Editing an antibody Fv against a cyanobacterial DUF5615 protein

The starting design is an antibody Fv modelled against a DUF5615 domain-containing protein from Cyanophyceae. Every structure and binding outcome here is a computational prediction, with no experimental measurement behind it.

Target sequence: MKIWVDAQPPPTLANWLSDTFSVEAYALRELSLRDAKDIEIFEAARSEGAIILTKDSDFIDLVCRLGIPPQILWLTCGNVTNRNLRQLLMLTLPEALEQLNQEMMMIEIGNINS

Starting design: VH: QVQLVQSGAEVKKPGSSVKVSCKASGGTSNRYTISWVRQAPGQGLEWMGWIIVIHGFKNYAQKFQGRVIITADESSNTAYMELNSLKSEDTAVYYCAKSPGKTFNDRIRDLSILMEIWGQGTMVTVSS VL: DIVLTQTPLSLPVSLGDQASISCRSSQSLLSSNGKNSLHWYLQKPGQSPKLLIYKVSNRASGVPDRFSGSGSGTDFTLKISRVEAEDLGVYFCSQDYNYTEHTFGAGTKLELK

The predicted pose of the binder on its target:
Amino acid sequence: MKIWVDAQPPPTLANWLSDTFSVEAYALRELSLRDAKDIEIFEAARSEGAIILTKDSDFIDLVCRLGIPPQILWLTCGNVTNRNLRQLLMLTLPEALEQLNQEMMMIEIGNINS
Amino acid sequence: QVQLVQSGAEVKKPGSSVKVSCKASGGTSNRYTISWVRQAPGQGLEWMGWIIVIHGFKNYAQKFQGRVIITADESSNTAYMELNSLKSEDTAVYYCAKSPGKTFNDRIRDLSILMEIWGQGTMVTVSS
Amino acid sequence: DIVLTQTPLSLPVSLGDQASISCRSSQSLLSSNGKNSLHWYLQKPGQSPKLLIYKVSNRASGVPDRFSGSGSGTDFTLKISRVEAEDLGVYFCSQDYNYTEHTFGAGTKLELK
């Protein structure tokens, strides 16, 4: 399972995901996509079968209009520390990845009250 | 126990517009999708589009792009489909349909467009 | 557009018969995850459609186990092991592959001989 981490999440998150879960995670700069437009990232992820992990609702709008692939992990937790983000993902990512394996277009990961 | 209740039948003239409402009740989640499907007399089913009620993200079938407007009011659990520039071939029963609206826990929310629960249908007749 | 072709268009049966309805897709509905986005609906006369089977073989809530679905890629089948009077109506297959296009088959009318 390939996960591409968008610029809004911390740049070290991709390495932590790869180390913590059985996933192949990359930051966009590792893919030479650091300065690419959202549509370019979206189309590249489609070609590579990657999941986009993002806080950016523009990727949600793209997948709603253009369809899967790629699938989207959408973070709606707001601005949190790297530690709190990692704790949230420890609680949520195993189940979220299972649901993406069931062909969900998008999984939203947020705080309890959002 | 989940119910979709649509607005009543309408008779319209060509060139006018219609707006059909679809109110969801009896559910426990506000994280669901409403799809719109129509059926002309004696014919099959034709998808028009869907909307994610809480977020307002939507997709329209290409055939209806530019004529259909799908909206939602999260606070009243009501979705709307407006079809403009009506023609006689738009005479049909218009259905709304709701996705399951499941959450796995308080932090993980999925999107589904599965048409699990259907409204009763709204007959729209376009005649001069 | 993904075209779904149902056969037969009309299926006369006696109560207690087996029934089999075919749905063929103009392109594969199989994703890289091994899932197929193919669903079945029943519309009884004067009623809204009702979900029967989703993602090929999963029965919706309250659907009896005499209904089963199978298939993959382009070829899908709905089977009814013993037809009951409440099963009569029009059966539609549908697809929602990649979430941007929904299409339906033309329907198969299950009716008494």

Numbering runs sequentially along each chain, without an antibody numbering scheme. Binder residues carry HC (heavy chain) or LC (light chain), and unprefixed residues are the target's.

CDR-H3 lies along a target strand, with HC R107, HC R109 and HC L111 making backbone hydrogen bonds to G110, E108 and M106. In CDR-H2, HC W50 and HC F57 cover the helix around C64. The light chain meets the loops bearing I68 and E103. Each mutant is built on the best design so far, called the baseline.

Against the baseline, LC Y99→H likely ties on binding. This CDR-L3 tyrosine packs against I68 and M105 and hydrogen-bonds to the backbone of E103 and M105. Histidine keeps only the packing, which suggests those bonds are dispensable. The baseline stays.

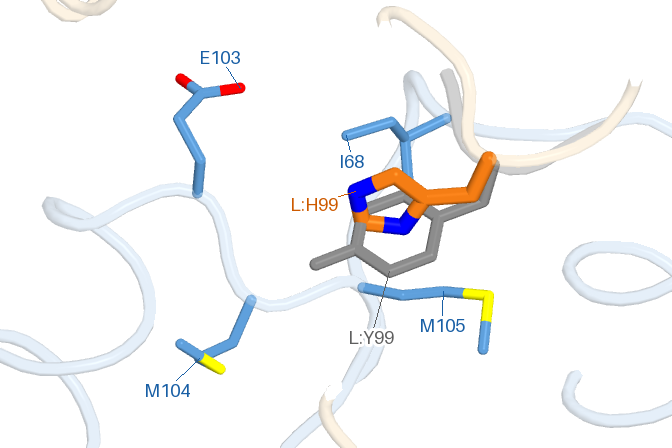
LC Y99→H beside I68, E103 and M105, with the old side chain gray, the new one orange and target residues blue. Here and below, any dashes link polar atoms that lie close in one sampled model; the text counts only contacts that most of the models share.

Swap in LC N98→S and LC Y99→T, and the binder is predicted to bind much like the baseline. Serine gives up asparagine's backbone bond and packing with I68, while threonine still reaches I68 and M105. LC S37 replaces LC N33 in bonding to E103, and CDR-H3 gains some packing, perhaps offsetting the losses. Neither edit is kept.

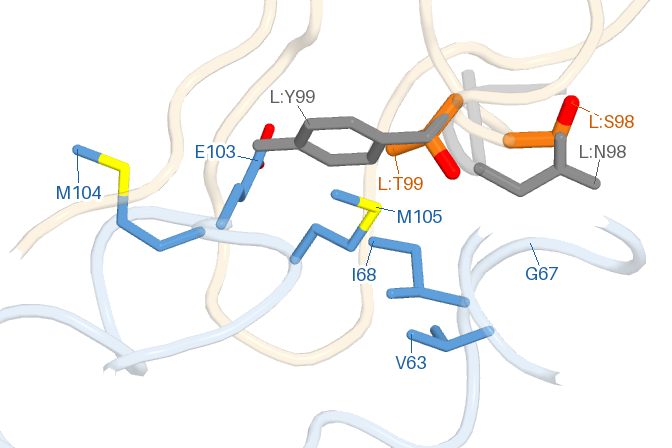
LC N98→S and LC Y99→T near G67, I68, E103 and M105.

With HC D106→P, the binder is expected to hold the target just as firmly. Proline rests against I112 as aspartate does, so this CDR-H3 position seems not to need a negative charge. The edit is left out.

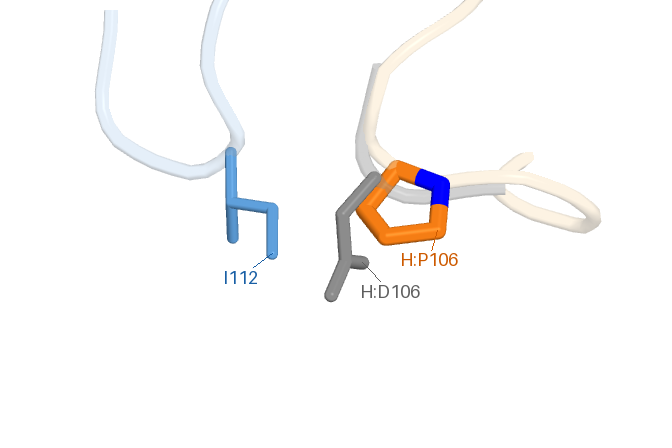
HC D106→P next to I112.

The HC I52→V mutant is a comparable predicted binder to the baseline. This CDR-H2 isoleucine only grazes C64, and the shorter valine has no lasting contact. There is apparently little to lose, and isoleucine stays.

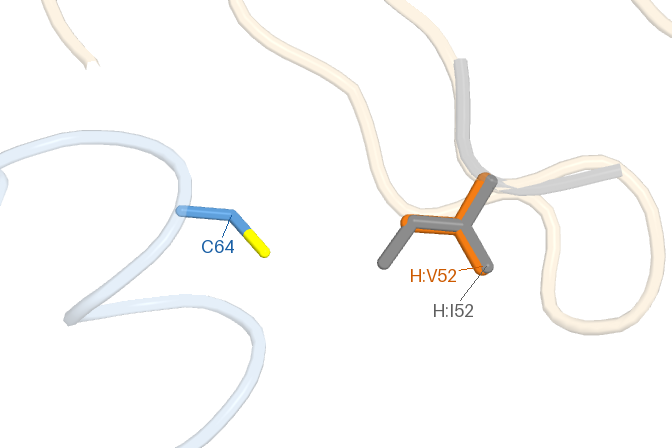
HC I52→V near C64.

Judged against the baseline, the modelled hold of LC K35→Q is neither firmer nor looser. The CDR-L1 lysine lies against E103, whereas glutamine just brushes Q102 and E103, and LC N33 loses its bond to E103. These exposed polar contacts may be worth little, since water can replace them. Lysine is retained.

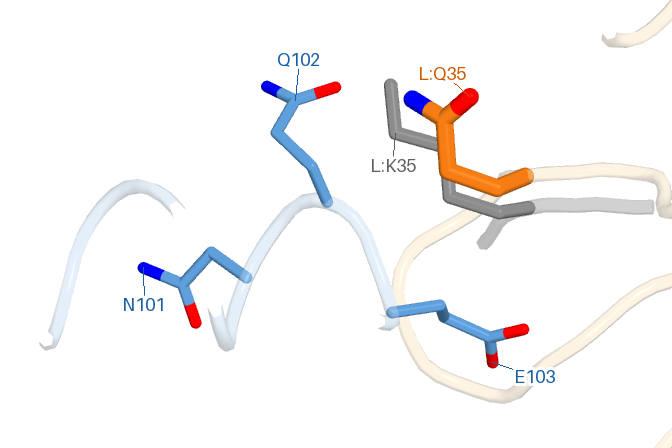
LC K35→Q beside Q102 and E103.

Predicted binding under HC R107→L is preserved. Leucine keeps arginine's packing on helix residues L88 and T92 and its backbone bond to G110, trading packing on G110 and I112 for N111. The positive charge looks unnecessary, but the tie leaves the baseline unchanged.

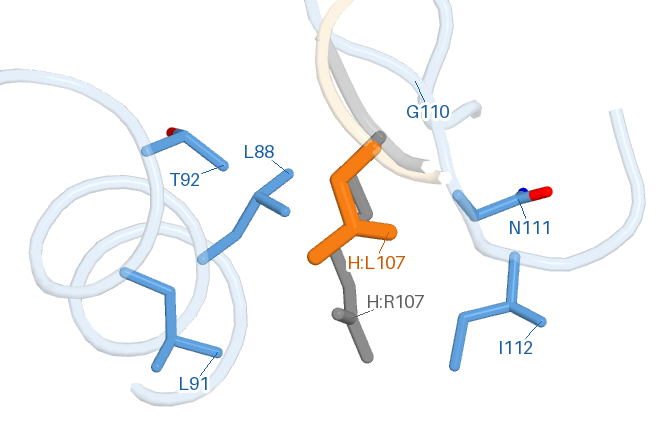
HC R107→L among L88, T92, G110, N111 and I112.

Against the baseline, LC S32→K with LC Y99→K likely wins on binding. In CDR-L1, where serine has no stable contact, lysine reaches the backbone of G49. LC K99 loses tyrosine's hydrogen bonds but lies along I68, M105 and now E103. Added positive charge near acidic E48 and E103 may help, though neither edit can be credited alone. Elsewhere, packing on I112 passes from HC D106 and HC R107 to HC R109, and LC T100 leaves L66. Both lysines enter the baseline.

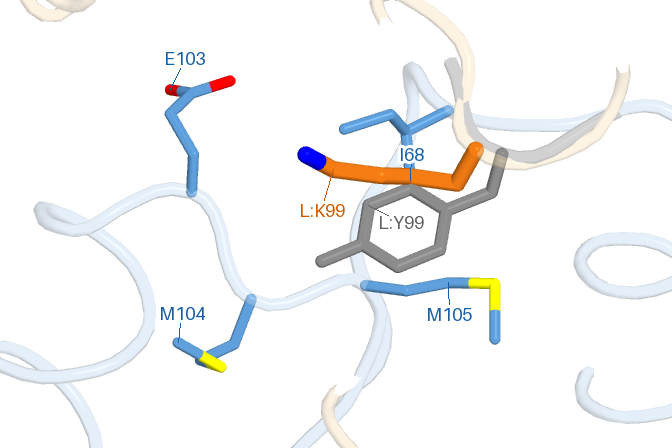
LC Y99→K beside I68, E103 and M105.

Swap in HC H55→R and LC K99→Y, and the binder ends up weaker in the prediction. In CDR-H2, arginine keeps histidine's packing on W74 but loses its hydrogen bond to E108. The restored tyrosine bonds to the E103 backbone but lacks lysine's packing on that residue and its complementary charge. Either edit could be responsible, and both are dropped.

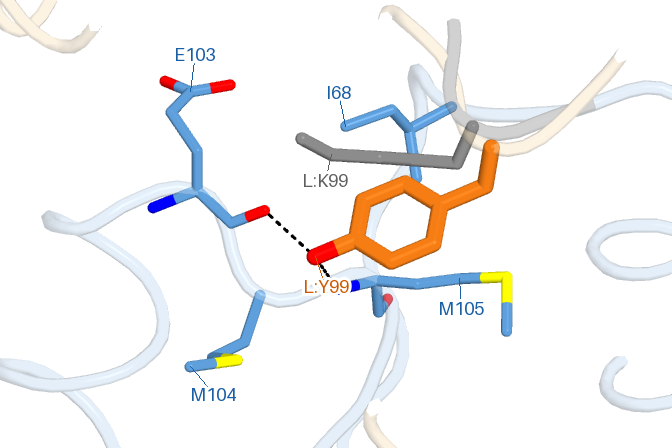
LC K99→Y beside I68, E103 and M105.

With HC W50→Q, the binder is predicted to hold the target less firmly. Tryptophan's broad ring covers C64 and M105, while the smaller, polar glutamine makes no sustained contact. HC N59 also loses its bond to the C64 backbone. Losing cover over these nonpolar side chains probably outweighs the packing gained elsewhere, and tryptophan stays.

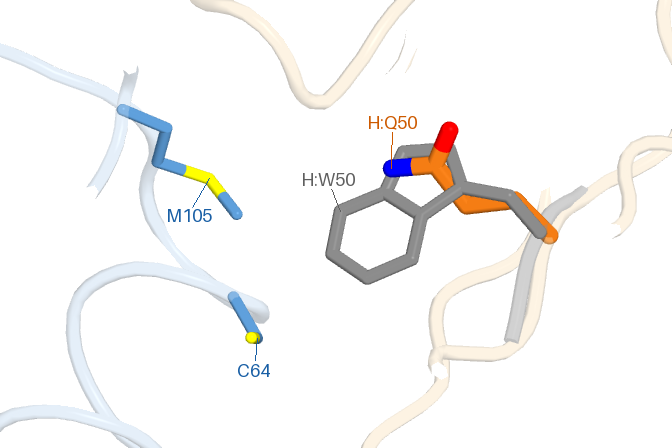
HC W50→Q near C64 and M105.

The HC D110→A mutant is a stronger predicted binder than the baseline. Aspartate sits against M104, and alanine packs on both M104 and Q99, while HC L111 gains contact with M105 and HC R31 with I112. Shielding a charge from water is costly, so a methyl group plausibly suits this spot beside methionine better. Alanine joins the baseline.

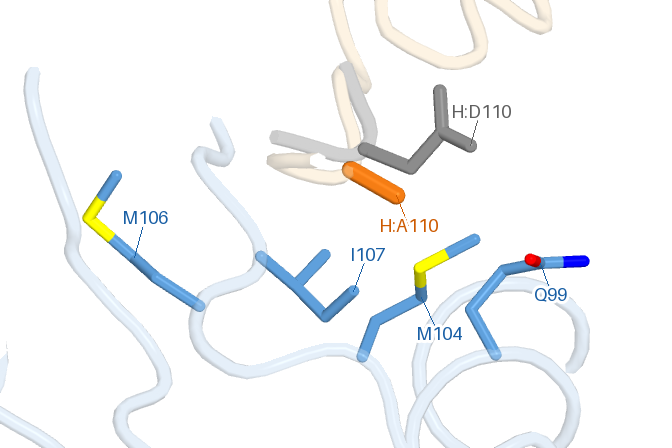
HC D110→A beside Q99 and M104.

Judged against the baseline, the computed hold of HC R107→G is neither firmer nor looser. Glycine gives up the packing on L88 and T92 but keeps the backbone bond to G110. Arginine, leucine and glycine all share that bond, suggesting that the main chain matters most here. Arginine remains.

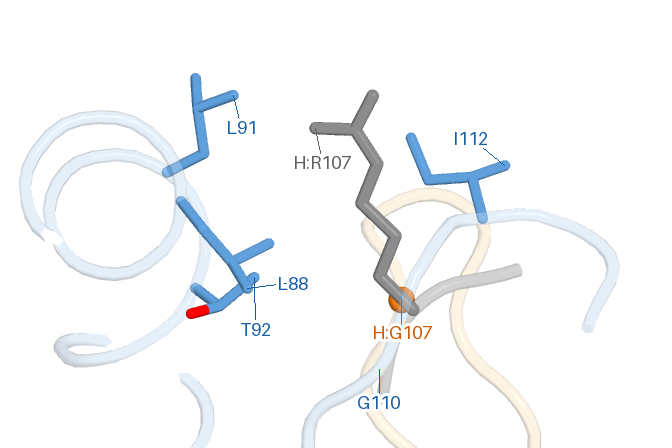
HC R107→G near L88, T92 and G110.

Modelled binding under LC T100→V is preserved. In this baseline, the CDR-L3 threonine bonds to the C64 backbone and touches G67. Valine, similar in shape but lacking the hydroxyl, packs on C64, G67 and M105, while HC W50 loses M105. The exchange appears to even out and is not kept.

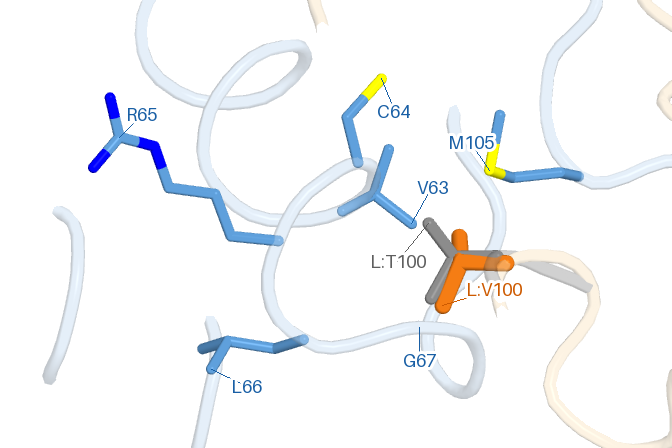
LC T100→V among C64, G67 and M105.

Against the baseline, HC N59→D with HC I108→L likely loses on binding. In CDR-H2, asparagine packs on C64 and bonds to its backbone, while aspartate, lacking a side-chain hydrogen-bond donor, lies against R65 instead. In CDR-H3, leucine keeps E95 and I107 but exchanges T92 for A96. CDR-L1 also loses its bonds to E103, although new bonds form to C64 and Q102. The loss cannot be assigned to either edit, and both are discarded.

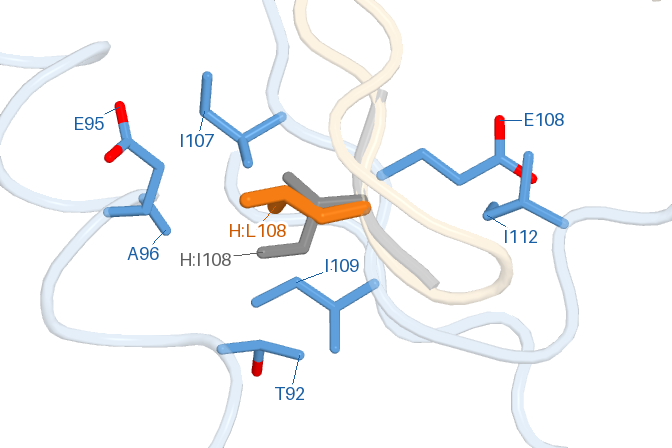
HC I108→L among T92, E95, A96 and I107.

Swap in LC K32→R, and the binder is expected to bind like the baseline. Lysine by now only skims G49, and arginine is similarly loose near S47, E48 and G49. Both are positive and flexible, which may explain the tie. Lysine stays.

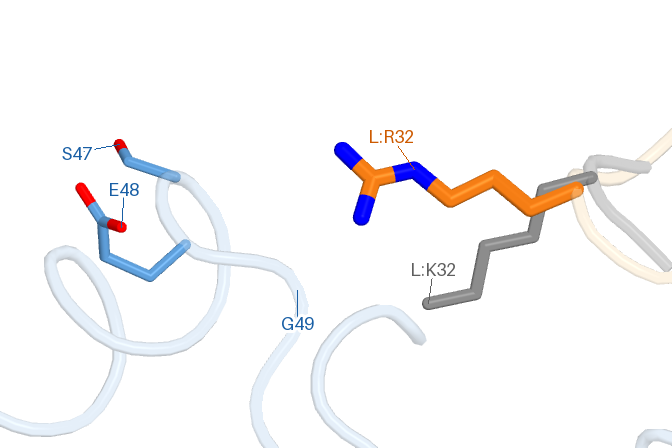
LC K32→R near S47, E48 and G49.

With HC R109→W, the binder is predicted to hold the target far more firmly. Arginine forms a salt bridge with E108 in the starting design, but in this baseline it offers only a backbone bond to E108 and packing on I112. Tryptophan keeps both and adds packing on M106 and E108. Its large, flat ring probably buries this face of the strand better than a flexible, charged chain can. The edit is carried forward.

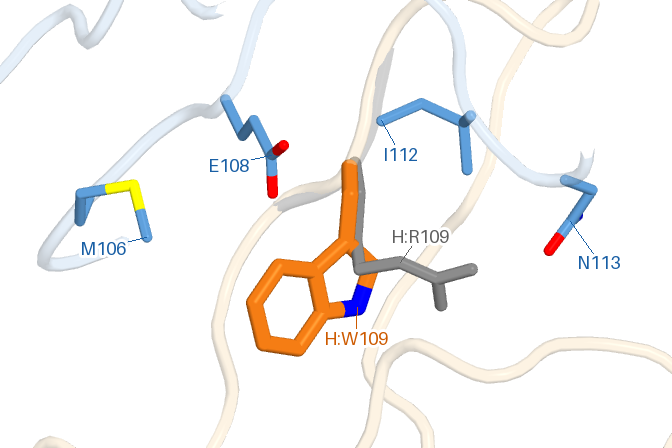
HC R109→W against M106, E108 and I112.

The HC T28→L mutant is a comparable predicted binder to the baseline. Both side chains at this CDR-H1 position make only glancing contact with N113, so extra nonpolar bulk seems to find nothing to cover. Threonine is retained.

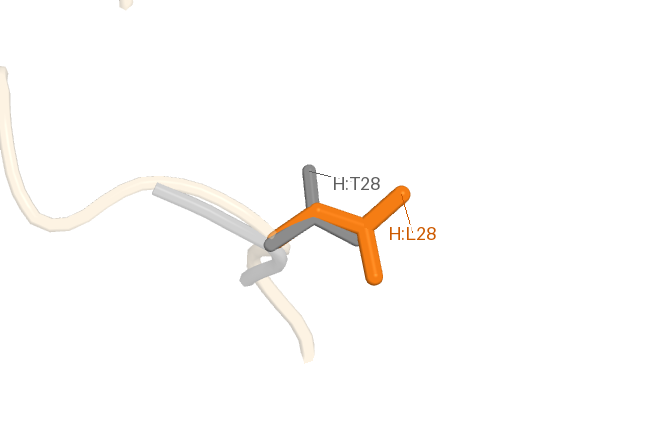
HC T28→L, with no target residue close enough to be drawn.

The best design overall carries LC S32→K, LC Y99→K, HC D110→A and HC R109→W. It is predicted to bind far better than the start, and its interface is modelled with confidence.

Final design: VH: QVQLVQSGAEVKKPGSSVKVSCKASGGTSNRYTISWVRQAPGQGLEWMGWIIVIHGFKNYAQKFQGRVIITADESSNTAYMELNSLKSEDTAVYYCAKSPGKTFNDRIWALSILMEIWGQGTMVTVSS VL: DIVLTQTPLSLPVSLGDQASISCRSSQSLLSKNGKNSLHWYLQKPGQSPKLLIYKVSNRASGVPDRFSGSGSGTDFTLKISRVEAEDLGVYFCSQDYNKTEHTFGAGTKLELK

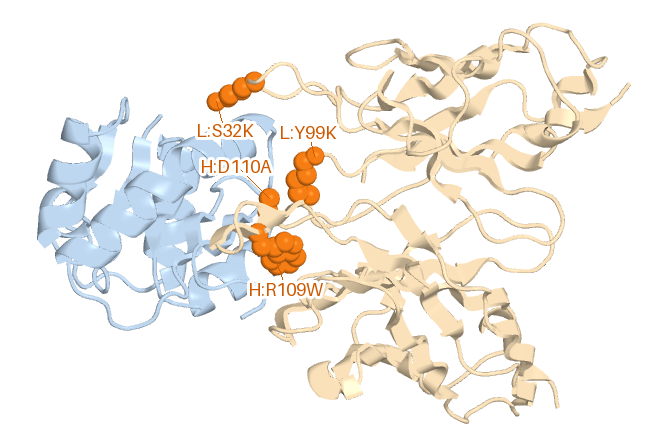
The final complex, with the target pale blue, the binder pale orange and side chains that differ from the start as orange spheres.

For this target, the predictions favor a CDR-H3 that keeps its backbone bonds to M106, E108 and G110 and presents nonpolar side chains. That means a large aromatic at HC 109 over M106, E108 and I112, and a small, uncharged residue at HC 110 beside M104. They also favor tryptophan at HC 50 over C64 and M105. Lysines at LC 32 and LC 99 are supported as a pair. HC F57 on the helix around C64 and HC L111 on M105 and M106 stay in contact, though neither is tested.

The predictions argue against glutamine at HC 50, aspartate at HC 110, and the pairs HC H55→R with LC K99→Y and HC N59→D with HC I108→L. The substitutions tried alone at HC 28, HC 52, HC 106, HC 107, LC 35 and LC 100 make little predicted difference.